The nanobody covers a patch made mostly of loops, with parts of a few helices at its edges. Glycines and prolines leave much of the backbone exposed here, a tyrosine and a histidine add aromatic surface, and several arginines supply positive charge alongside a few acidic residues. A binder can therefore use three kinds of contact: nonpolar side chains against the tyrosine and prolines, polar groups toward the open backbone, and acidic groups toward the arginines.

The target is GlcNAc-PI de-N-acetylase from Actinomycetes, and the sequence shown may be a single domain of it. The binder is a nanobody of 113 residues, numbered sequentially.

Target sequence: MTGARFTVVSFHAHPDDEALLTGGTLARAAAEGHRVVLVVATAGEAGLASPLELADLAERRTRELAASAAALGIARVEVLGYRDSRFGEVDLDEAANRVADILRAERADVLTTYDAAGGYGHPDHVQVHRVGRRAAELARTPVVLEATLDRGLIDRVVRTLRQLSRVVPVPELPDTSRAFTARADLTHQVDVRAHLDAKLAALRAHASQAGGGPRTLALLLRLPKPLARRVLGREWFREVGRRPGEHLVDDIFASLRRSGAWQVPGATLAP
Starting binder sequence: EVQLVESGGGVVQPGGSLRLSCVASRIDLDLGSTAWYRQTPGNQRDWLATIFLIGFTEYADSVKGRFTVSRDNAKNTVYLQMNSLRPEDTALYYCRDYQRDYWGQGTLVTVSS

Predicted complex (target, then binder):
Amino acid sequence: MTGARFTVVSFHAHPDDEALLTGGTLARAAAEGHRVVLVVATAGEAGLASPLELADLAERRTRELAASAAALGIARVEVLGYRDSRFGEVDLDEAANRVADILRAERADVLTTYDAAGGYGHPDHVQVHRVGRRAAELARTPVVLEATLDRGLIDRVVRTLRQLSRVVPVPELPDTSRAFTARADLTHQVDVRAHLDAKLAALRAHASQAGGGPRTLALLLRLPKPLARRVLGREWFREVGRRPGEHLVDDIFASLRRSGAWQVPGATLAP
Amino acid sequence: EVQLVESGGGVVQPGGSLRLSCVASRIDLDLGSTAWYRQTPGNQRDWLATIFLIGFTEYADSVKGRFTVSRDNAKNTVYLQMNSLRPEDTALYYCRDYQRDYWGQGTLVTVSS
Repeated sequence: MTGARFTVVSFHAHPDDEALLTGGTLARAAAEGHRVVLVVATAGEAGLASPLELADLAERRTRELAASAAALGIARVEVLGYRDSRFGEVDLDEAANRVADILRAERADVLTTYDAAGGYGHPDHVQVHRVGRRAAELARTPVVLEATLDRGLIDRVVRTLRQLSRVVPVPELPDTSRAFTARADLTHQVDVRAHLDAKLAALRAHASQAGGGPRTLALLLRLPKPLARRVLGREWFREVGRRPGEHLVDDIFASLRRSGAWQVPGATLAP
Repeated sequence: EVQLVESGGGVVQPGGSLRLSCVASRIDLDLGSTAWYRQTPGNQRDWLATIFLIGFTEYADSVKGRFTVSRDNAKNTVYLQMNSLRPEDTALYYCRDYQRDYWGQGTLVTVSS
């Protein structure tokens, strides 16, 4: 007996964010038979000087995003067309109404947005958090998951690099004490190791970008498979309105499956 | 109610320096990113500088090398150090909190030639 089929809308600021933060979770949901829709606020364009260069970049980024979506099993991609690095300046209600229209049209059961900090604090990521939360309110989406990272893990990495800086040069280290989400506030840790190949394929789709894509992405793609599974094989969320428990939940649909014994197999829904 | 209060504006000669302060109440600036903007009459607000949650900074090309943004978490304050001021830097200067999208009321800087 299989459970109900759900719809997930995943909302991100820039192309490649979907693969990094949620790629494994989206691939897993698609593989389990759920509908996955991707919404990206910007096309990730550089500040190009000419309309021809911008058109070329937009076309290339669209092909890359489509390739990433295909690797993850995403059924629909929407690019909202806001300017890269300027989404934080867009009117909240304007953007939220656009996302809410998509949530309603798809009858979304789950929205993924970003944590309140916007990860490391980029204004476009903070705006995704605000817009996503407001859109879910407008559309009455039942489940809202804030994609994030485990701050405890990030703090451990930074501390290790600080110790190494005593013997090797390292760049100035960030203050991550308030970045992402504290372990105590997390609700989900999704195991995506079975979908690592899909996540890596989605990341590779973006790494072909001309103009020097992120160096972090290039390094991640060169990791040996065992290390890649450790680094990229888990994805974290905070569910809005859910009290964090002793254990992290592996299933992003858990709130919707609350009483499996009450589900009626094969129930027919009118369109 | 969240408040952002800018201060430190005033009149200065070209080549001079000023340090602006943005003090927050009822919101913790170290939980988010803060930016400085400026506005001349009849124009939109121009972004100048951001200090990110993690402490890294970015600057508009027009002020890079002359302006420095910093944060004092103990005082819940973000600063804008403005050096080598020019008459075109004359404007009303605002701080903006990205967590809740609050703006201060502004502090006036006049650089007289």

The structures and rankings below all come from a prediction model, and none has been tested by experiment.

In the starting model, three binder loops share the work. In CDR1, D30 forms a salt bridge with the target's R178, L31 rests on the same arginine, and the side chain of S33 hydrogen-bonds to the backbone of the target's G121. In CDR2, F52 covers H122 and P123, L53 and I54 both reach Y120, and F56 meets P174. In CDR3, the side chain of R96 hydrogen-bonds to the backbone of G88, while Y98 lies against P123 and makes a backbone hydrogen bond to R130. From the framework, Y37 hydrogen-bonds to the target's E89.

### Variant 1: I54R

I54R replaces a nonpolar CDR2 side chain with a long, charged one. It ranks worse than the starting design, which remains the working design. I54 sits against the target's Y120, P174 and D175, and pairs with D175 backbone to backbone. With R54 the model no longer places the binder with confidence, so no new contacts can be read. A likely reason is that a charged side chain suits the nonpolar part of this site, Y120 and P174, less well than isoleucine does.

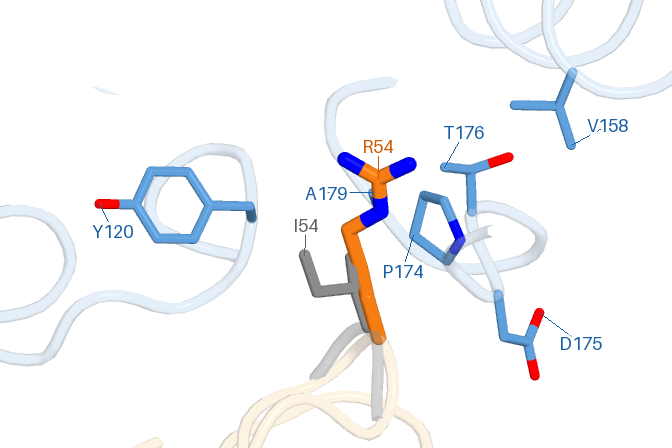
I54R near the target's Y120, P174 and D175, with the old side chain in gray, the new one in orange and target residues in blue. These views use one predicted model apiece and draw its polar contacts as dashes; the text counts only contacts that most of the models share.

### Variant 2: F56I/Y98F

This variant changes CDR2 and CDR3 together: F56I trades an aromatic ring for a smaller aliphatic group, and Y98F removes only a hydroxyl. The pair ranks worse, and the working design is unchanged. Before the change, F56 touches the target's P174, while Y98 touches P123 and holds R130 through its backbone. The variant has no reliable pose, so the contacts cannot show which mutation is responsible. Losing the ring at 56 may weaken the contact with P174, but that is only an inference.

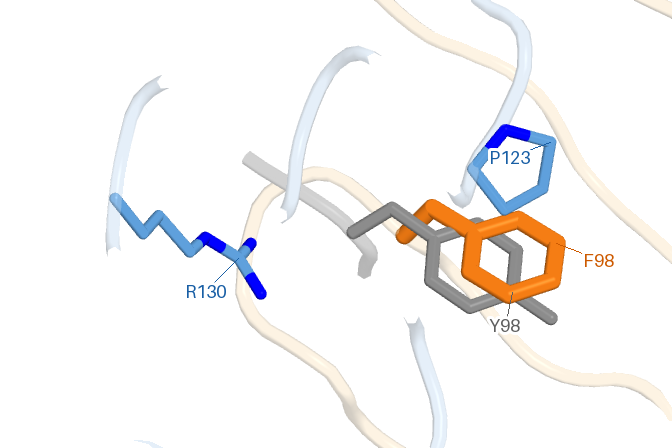
Y98F beside the target's P123 and R130.

### Variant 3: F52M/Y98F

Here Y98F returns, now paired with F52M, which puts a flexible, nonpolar side chain in place of a ring in CDR2. The variant ranks better and becomes the working design, so M52 and F98 are carried forward. M52 now lies along the target's Y120, G121 and H122, where F52 covered H122 and P123. F98 keeps both the P123 contact and the backbone hydrogen bond to R130. This suggests that the tyrosine's hydroxyl was doing little here. Around them, Y37 gains contact with E89, W47 with R86 and T50 with P123, while D30 loses its salt bridge with R178 and I54 its backbone pairing with D175. The gain belongs to the pair, since neither mutation is tested alone. Y98F also appeared in the previous variant, which shifts some suspicion there toward F56I.

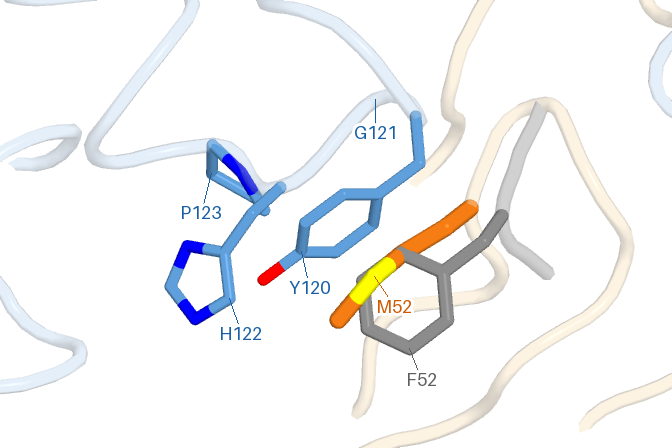
F52M against the target's Y120, G121, H122 and P123.

### Variant 4: I54L/F56G/F98I

Three nonpolar positions change at once: I54L alters only the branching, F56G removes a side chain, and F98I replaces a ring with an aliphatic group. The combination is predicted to be strongly damaging, and the working design stays. In that design I54 touches the target's Y120, P174, D175 and T176, F56 touches P174, and F98 covers P123. None of these contacts can be traced in the variant, whose placement is uncertain. Glycine has no side chain with which to cover P174, which may contribute, but the three effects cannot be separated.

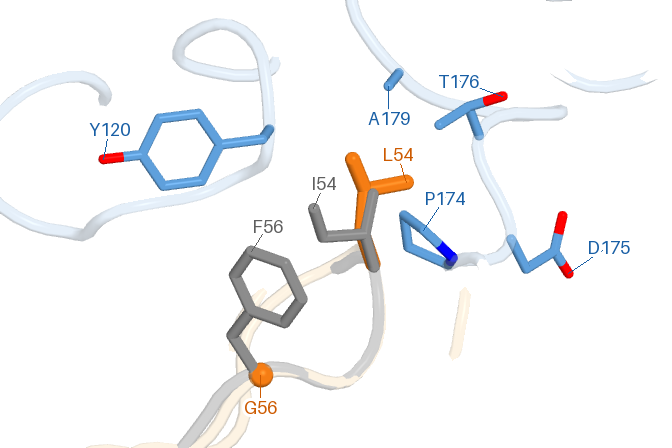
I54L and F56G near the target's Y120, P174, D175, T176 and A179.

### Variant 5: D30T

D30T swaps an acidic CDR1 side chain for a small, uncharged one. It is predicted to be tolerated, ranking about level with the working design, which is kept. In the current model D30 only grazes the target's R178, and T30 makes no lasting contact at all. W47 also loses its contact with R86. Little seems to be lost because D30 was contributing little in this pose, even though its charge is opposite to that of R178.

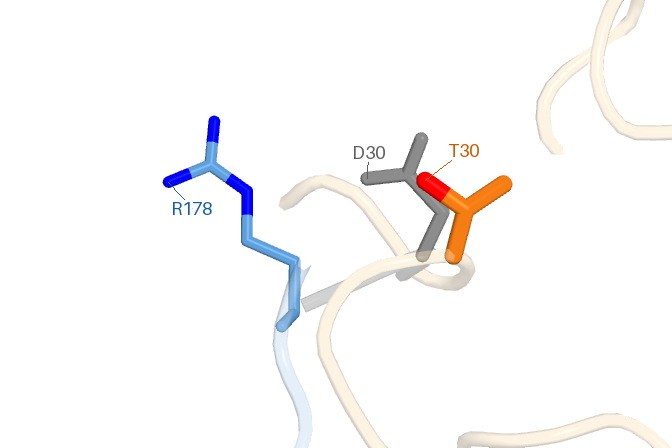
D30T near the target's R178.

### Variant 6: L31P/S33I

Two CDR1 mutations are combined: L31P introduces a rigid residue, and S33I replaces a small polar side chain with a larger nonpolar one. The variant ranks far worse, and the working design is retained. L31 had been resting on the target's R178, and the S33 side chain had been hydrogen-bonding to the backbone of G121. The model gives no trustworthy arrangement for the replacements. Isoleucine cannot make the hydrogen bond that serine made, which is a plausible cause, though the share due to L31P is unknown.

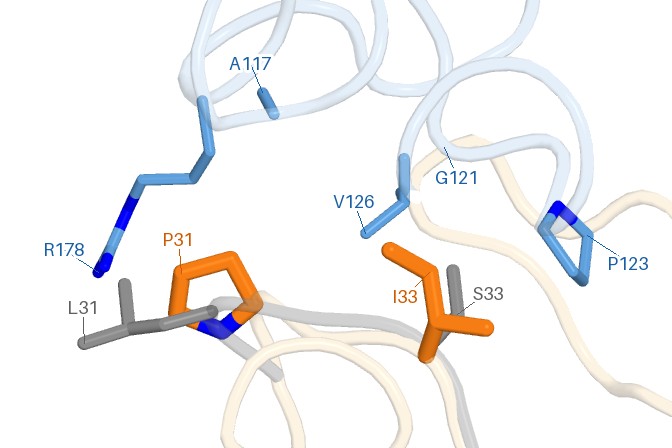
L31P and S33I near the target's A117, G121, P123, V126 and R178.

### Variant 7: D30E/R96G

D30E lengthens an acidic CDR1 side chain, while R96G removes a long, charged one from CDR3. Together they are predicted to be highly damaging, so neither is adopted. R96 hydrogen-bonds through its side chain to the backbone of the target's G88, although it also lies near the like-charged R130. Glycine has no side chain to make that bond, which probably hurts. The binding pose is not resolved, however, and D30E may also play a part.

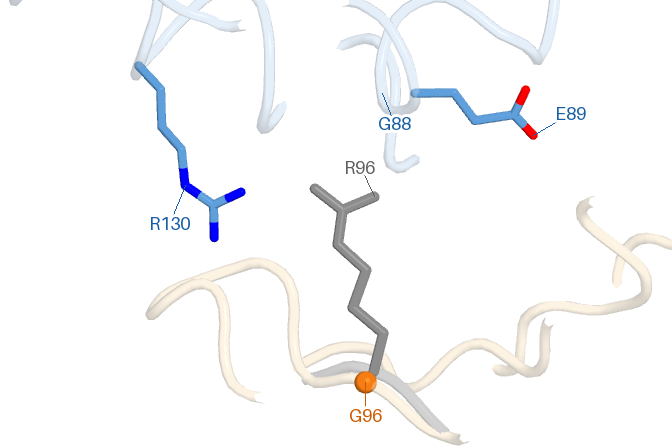
R96G near the target's G88, E89 and R130.

### Variant 8: G32N

G32N gives a bare CDR1 position a polar side chain. It ranks far better and becomes the working design, with N32 joining M52 and F98. G32 makes no steady contact with the target, whereas N32 hydrogen-bonds to R178. L31 exchanges its side-chain contact with R178 for a backbone hydrogen bond to the same residue, and L53 gains contact with A117 and a backbone pairing with Y120. I54 gives up P174 and D175. As this is a single mutation, the predicted gain can be credited to it. Asparagine probably helps by offering R178 a polar partner where glycine had none.

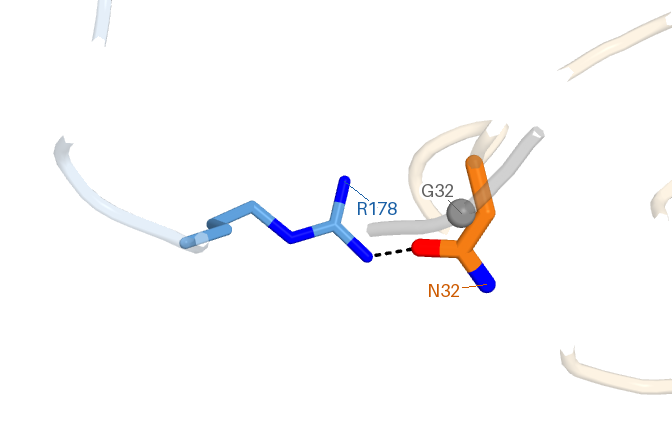
G32N at the target's R178.

### Variant 9: M52R/F56L

M52R puts a charge in the middle of CDR2, and F56L exchanges a ring for a smaller aliphatic side chain. The pair ranks far worse, leaving the working design in place. M52 spans the target's Y120, G121, H122 and P123, and F56 now leans on Y120. The model is not sure where the variant sits. The added charge at 52 may fit this mostly uncharged stretch poorly, but F56L could be just as responsible.

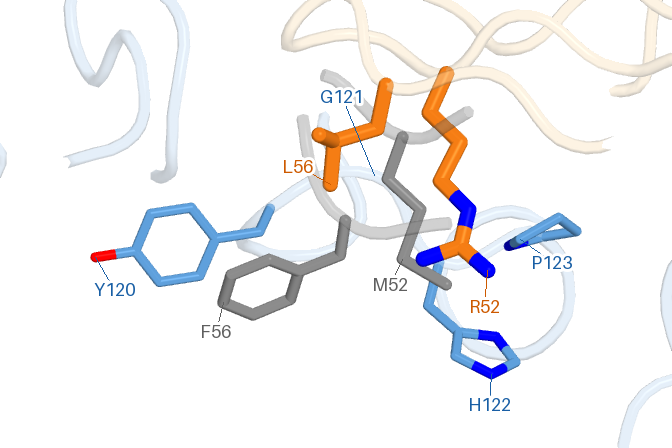
M52R and F56L near the target's Y120, G121, H122 and P123.

### Variant 10: M52S/I54H/R100Q

Two CDR2 side chains become more polar through M52S and I54H, while R100Q removes a positive charge from CDR3. The outcome is strongly damaging by prediction, and the working design does not change. M52 covers four target residues, from Y120 to P123, and I54 touches Y120 and T176. R100 has no steady target contact to lose. No dependable pose emerges for the variant. Serine is much too short to replace methionine's broad contact, a probable but unproven part of the loss.

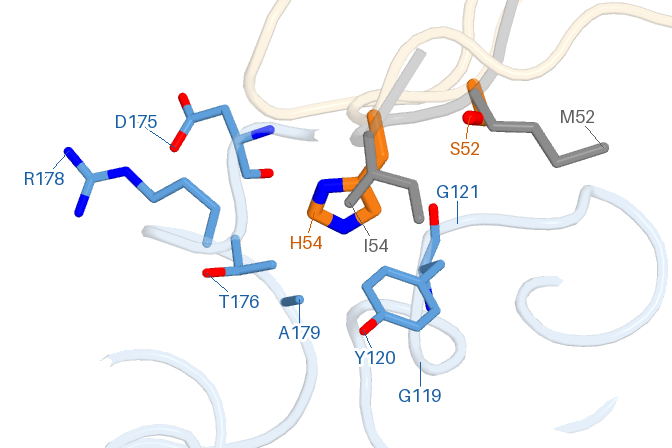
I54H and M52S near the target's Y120, G121, D175 and T176.

### Variant 11: I54L/R96I

I54L is tried again, this time with R96I, which replaces a charged CDR3 side chain with a nonpolar one. The variant ranks far worse and is set aside. Here the contacts can be followed. L54 still touches the target's Y120 and T176, adds A179, and pairs with the backbone of Y120. R96, which forms a salt bridge with E89 in the working design, gives way to an I96 with no steady contact. The binder also shifts, and the N32 hydrogen bond to R178 disappears along with L53's contacts to Y120 and G121. Isoleucine's lack of charge explains the missing salt bridge and may underlie part of the drop, but the two mutations remain unseparated.

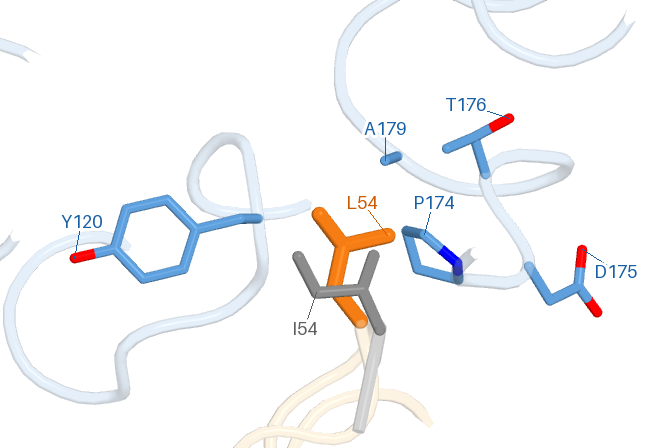
I54L near the target's Y120, P174, D175, T176 and A179.

### Variant 12: I54W/F98Q

I54W introduces a much bulkier aromatic side chain in CDR2, and F98Q puts a polar one in place of a ring in CDR3. Both are dropped, since the pair ranks far worse than the working design. I54 had been touching the target's Y120 and T176, and F98 had been covering G88 and P123. The variant's position on the target cannot be determined reliably. Glutamine lacks the nonpolar ring that F98 lays against P123, which may matter, although the bulk at 54 is an equally open explanation.

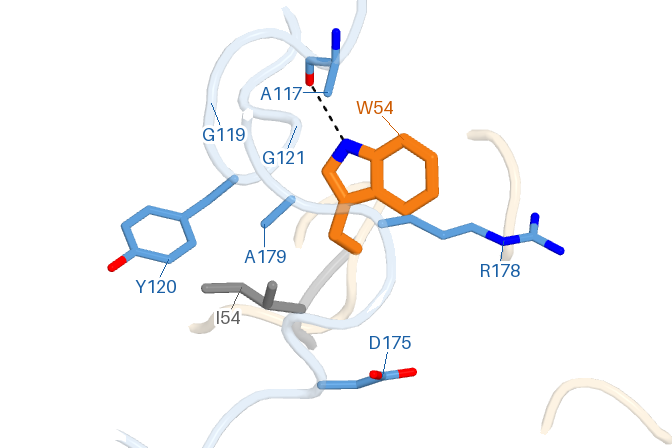
I54W near the target's Y120, G121, D175, R178 and A179.

### Variant 13: D30E

D30E is now tested alone, keeping the negative charge and adding length. It is predicted to be severely damaging, and D30 stays. D30 rests against the target's R178 in the working design, while E30 finds no steady contact. The hydrogen bonds from N32 and from L31's backbone to R178 are lost too, as is M52's contact with P123. L31, L53 and I54 gain contacts with R178, A179 and D175 respectively, without offsetting the drop. Since the charge is unchanged, the extra length may be what disturbs this crowded loop.

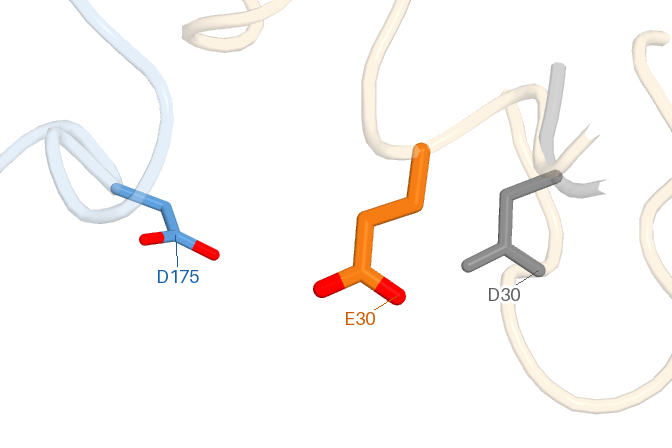
D30E, with the target's D175 drawn.

### Variant 14: S33A/I54F/R96K

S33A removes a hydroxyl from CDR1, I54F adds a ring in CDR2, and R96K exchanges one positively charged side chain for another in CDR3. The trio ranks far worse, and the working design stands. It affects S33's hydrogen bond to the backbone of the target's G121, I54's contacts with Y120 and T176, and R96's salt bridge with E89. The pose is too uncertain to show what replaces them. Alanine cannot make serine's hydrogen bond, one likely contributor among three mutations.

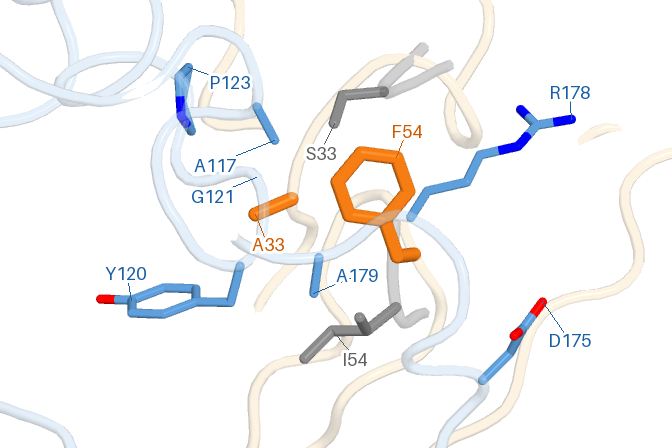
I54F and S33A near the target's A117, Y120, G121, P123 and D175.

### Variant 15: L31P

L31P appears alone this time. It is predicted to be tolerated, ranking about the same as the working design, which keeps L31. The leucine's backbone hydrogen bond to the target's R178 is replaced by only a slight contact from P31. L53 gains A179 but loses its backbone pairing with Y120. These modest exchanges are in keeping with a neutral result. They also make S33I the likelier problem in the earlier L31P/S33I pair, though that pair was built before N32 was present.

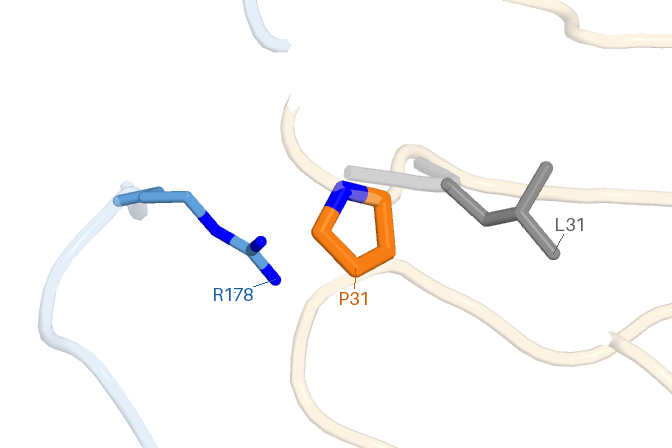
L31P near the target's R178.

### Variant 16: D30E/L31P/S33T

Three neighboring CDR1 positions change together: D30E and L31P are combined, and S33T adds a methyl group while keeping the hydroxyl. The variant ranks better and becomes the working design, with all three mutations carried forward. E30 now touches the target's R178 and forms a salt bridge with it, and P31 retains a backbone hydrogen bond to the same residue. T33 keeps the side-chain hydrogen bond to the backbone of G121 and adds contact with G121 and P123. I54 gains P174 and a backbone pairing with Y120, while L53's pairing with Y120 and R96's salt bridge with E89 are lost. Threonine's extra methyl probably accounts for the added contact at 33. The overall gain belongs to the trio, because D30E alone is strongly damaging, L31P alone is neutral, and S33T is never isolated.

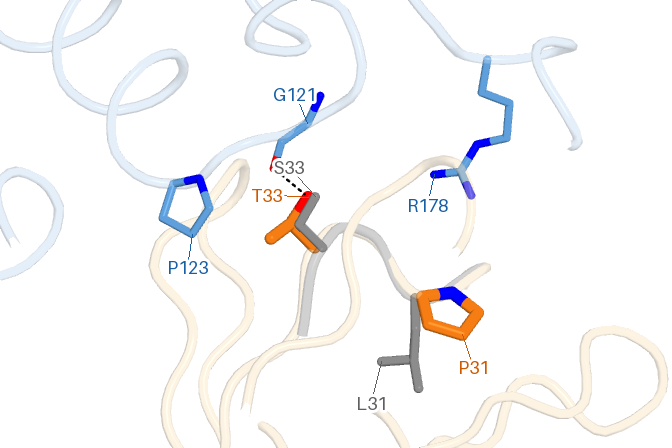
S33T and L31P near the target's G121, P123 and R178.

### What this surface wants from a binder

The last working design is the best of the series and ranks far better than the start. It carries D30E, L31P, G32N, S33T, F52M and Y98F.

Final binder sequence: EVQLVESGGGVVQPGGSLRLSCVASRIDLEPNTTAWYRQTPGNQRDWLATIMLIGFTEYADSVKGRFTVSRDNAKNTVYLQMNSLRPEDTALYYCRDFQRDYWGQGTLVTVSS

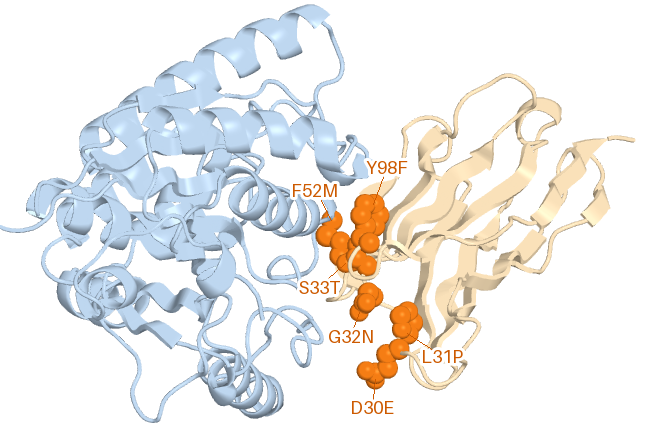
The whole final complex, with the target in pale blue, the binder in pale orange, and side chains that differ from the start shown as orange spheres.

The predictions favor a CDR1 that gathers around the target's R178 and G121. Position 32 gives the clearest lesson: a polar asparagine that can reach R178 is strongly preferred to glycine. An acidic residue at 30 suits the arginine's charge, but its length depends on its neighbors, since glutamate fails alone and succeeds beside P31 and T33. Position 33 appears to need a small side chain with a hydroxyl for the backbone of G121. Alanine and isoleucine appear only in losing combinations, so that rule is likely, not proven.

In CDR2, position 52 favors a nonpolar side chain long enough to lie along Y120 through P123. Methionine enters with a gain, while arginine and serine appear only in losing combinations. Isoleucine remains the best choice found at 54, against Y120, P174, D175 and T176. Arginine alone ranks worse there, and leucine, histidine, tryptophan and phenylalanine all fall in losing groups. Phenylalanine at 56 is likewise never improved upon, though its replacements are never tested singly.

In CDR3, the predictions favor an aromatic residue at 98 against G88 and P123, and arginine at 96, whose side chain hydrogen-bonds to the backbone of G88. Glycine, isoleucine and lysine at 96 all accompany large losses, but always with other mutations. The final model also relies on D101, which forms a salt bridge with R130, and on Q99, whose side chain hydrogen-bonds to the backbone of A117; neither is varied here.

The main things to avoid, then, are charge at 54, probably charge or a very short side chain at 52, and loss of the hydroxyl at 33. CDR1 mutations are best judged together, because the same change can be harmful in one setting and part of a gain in another.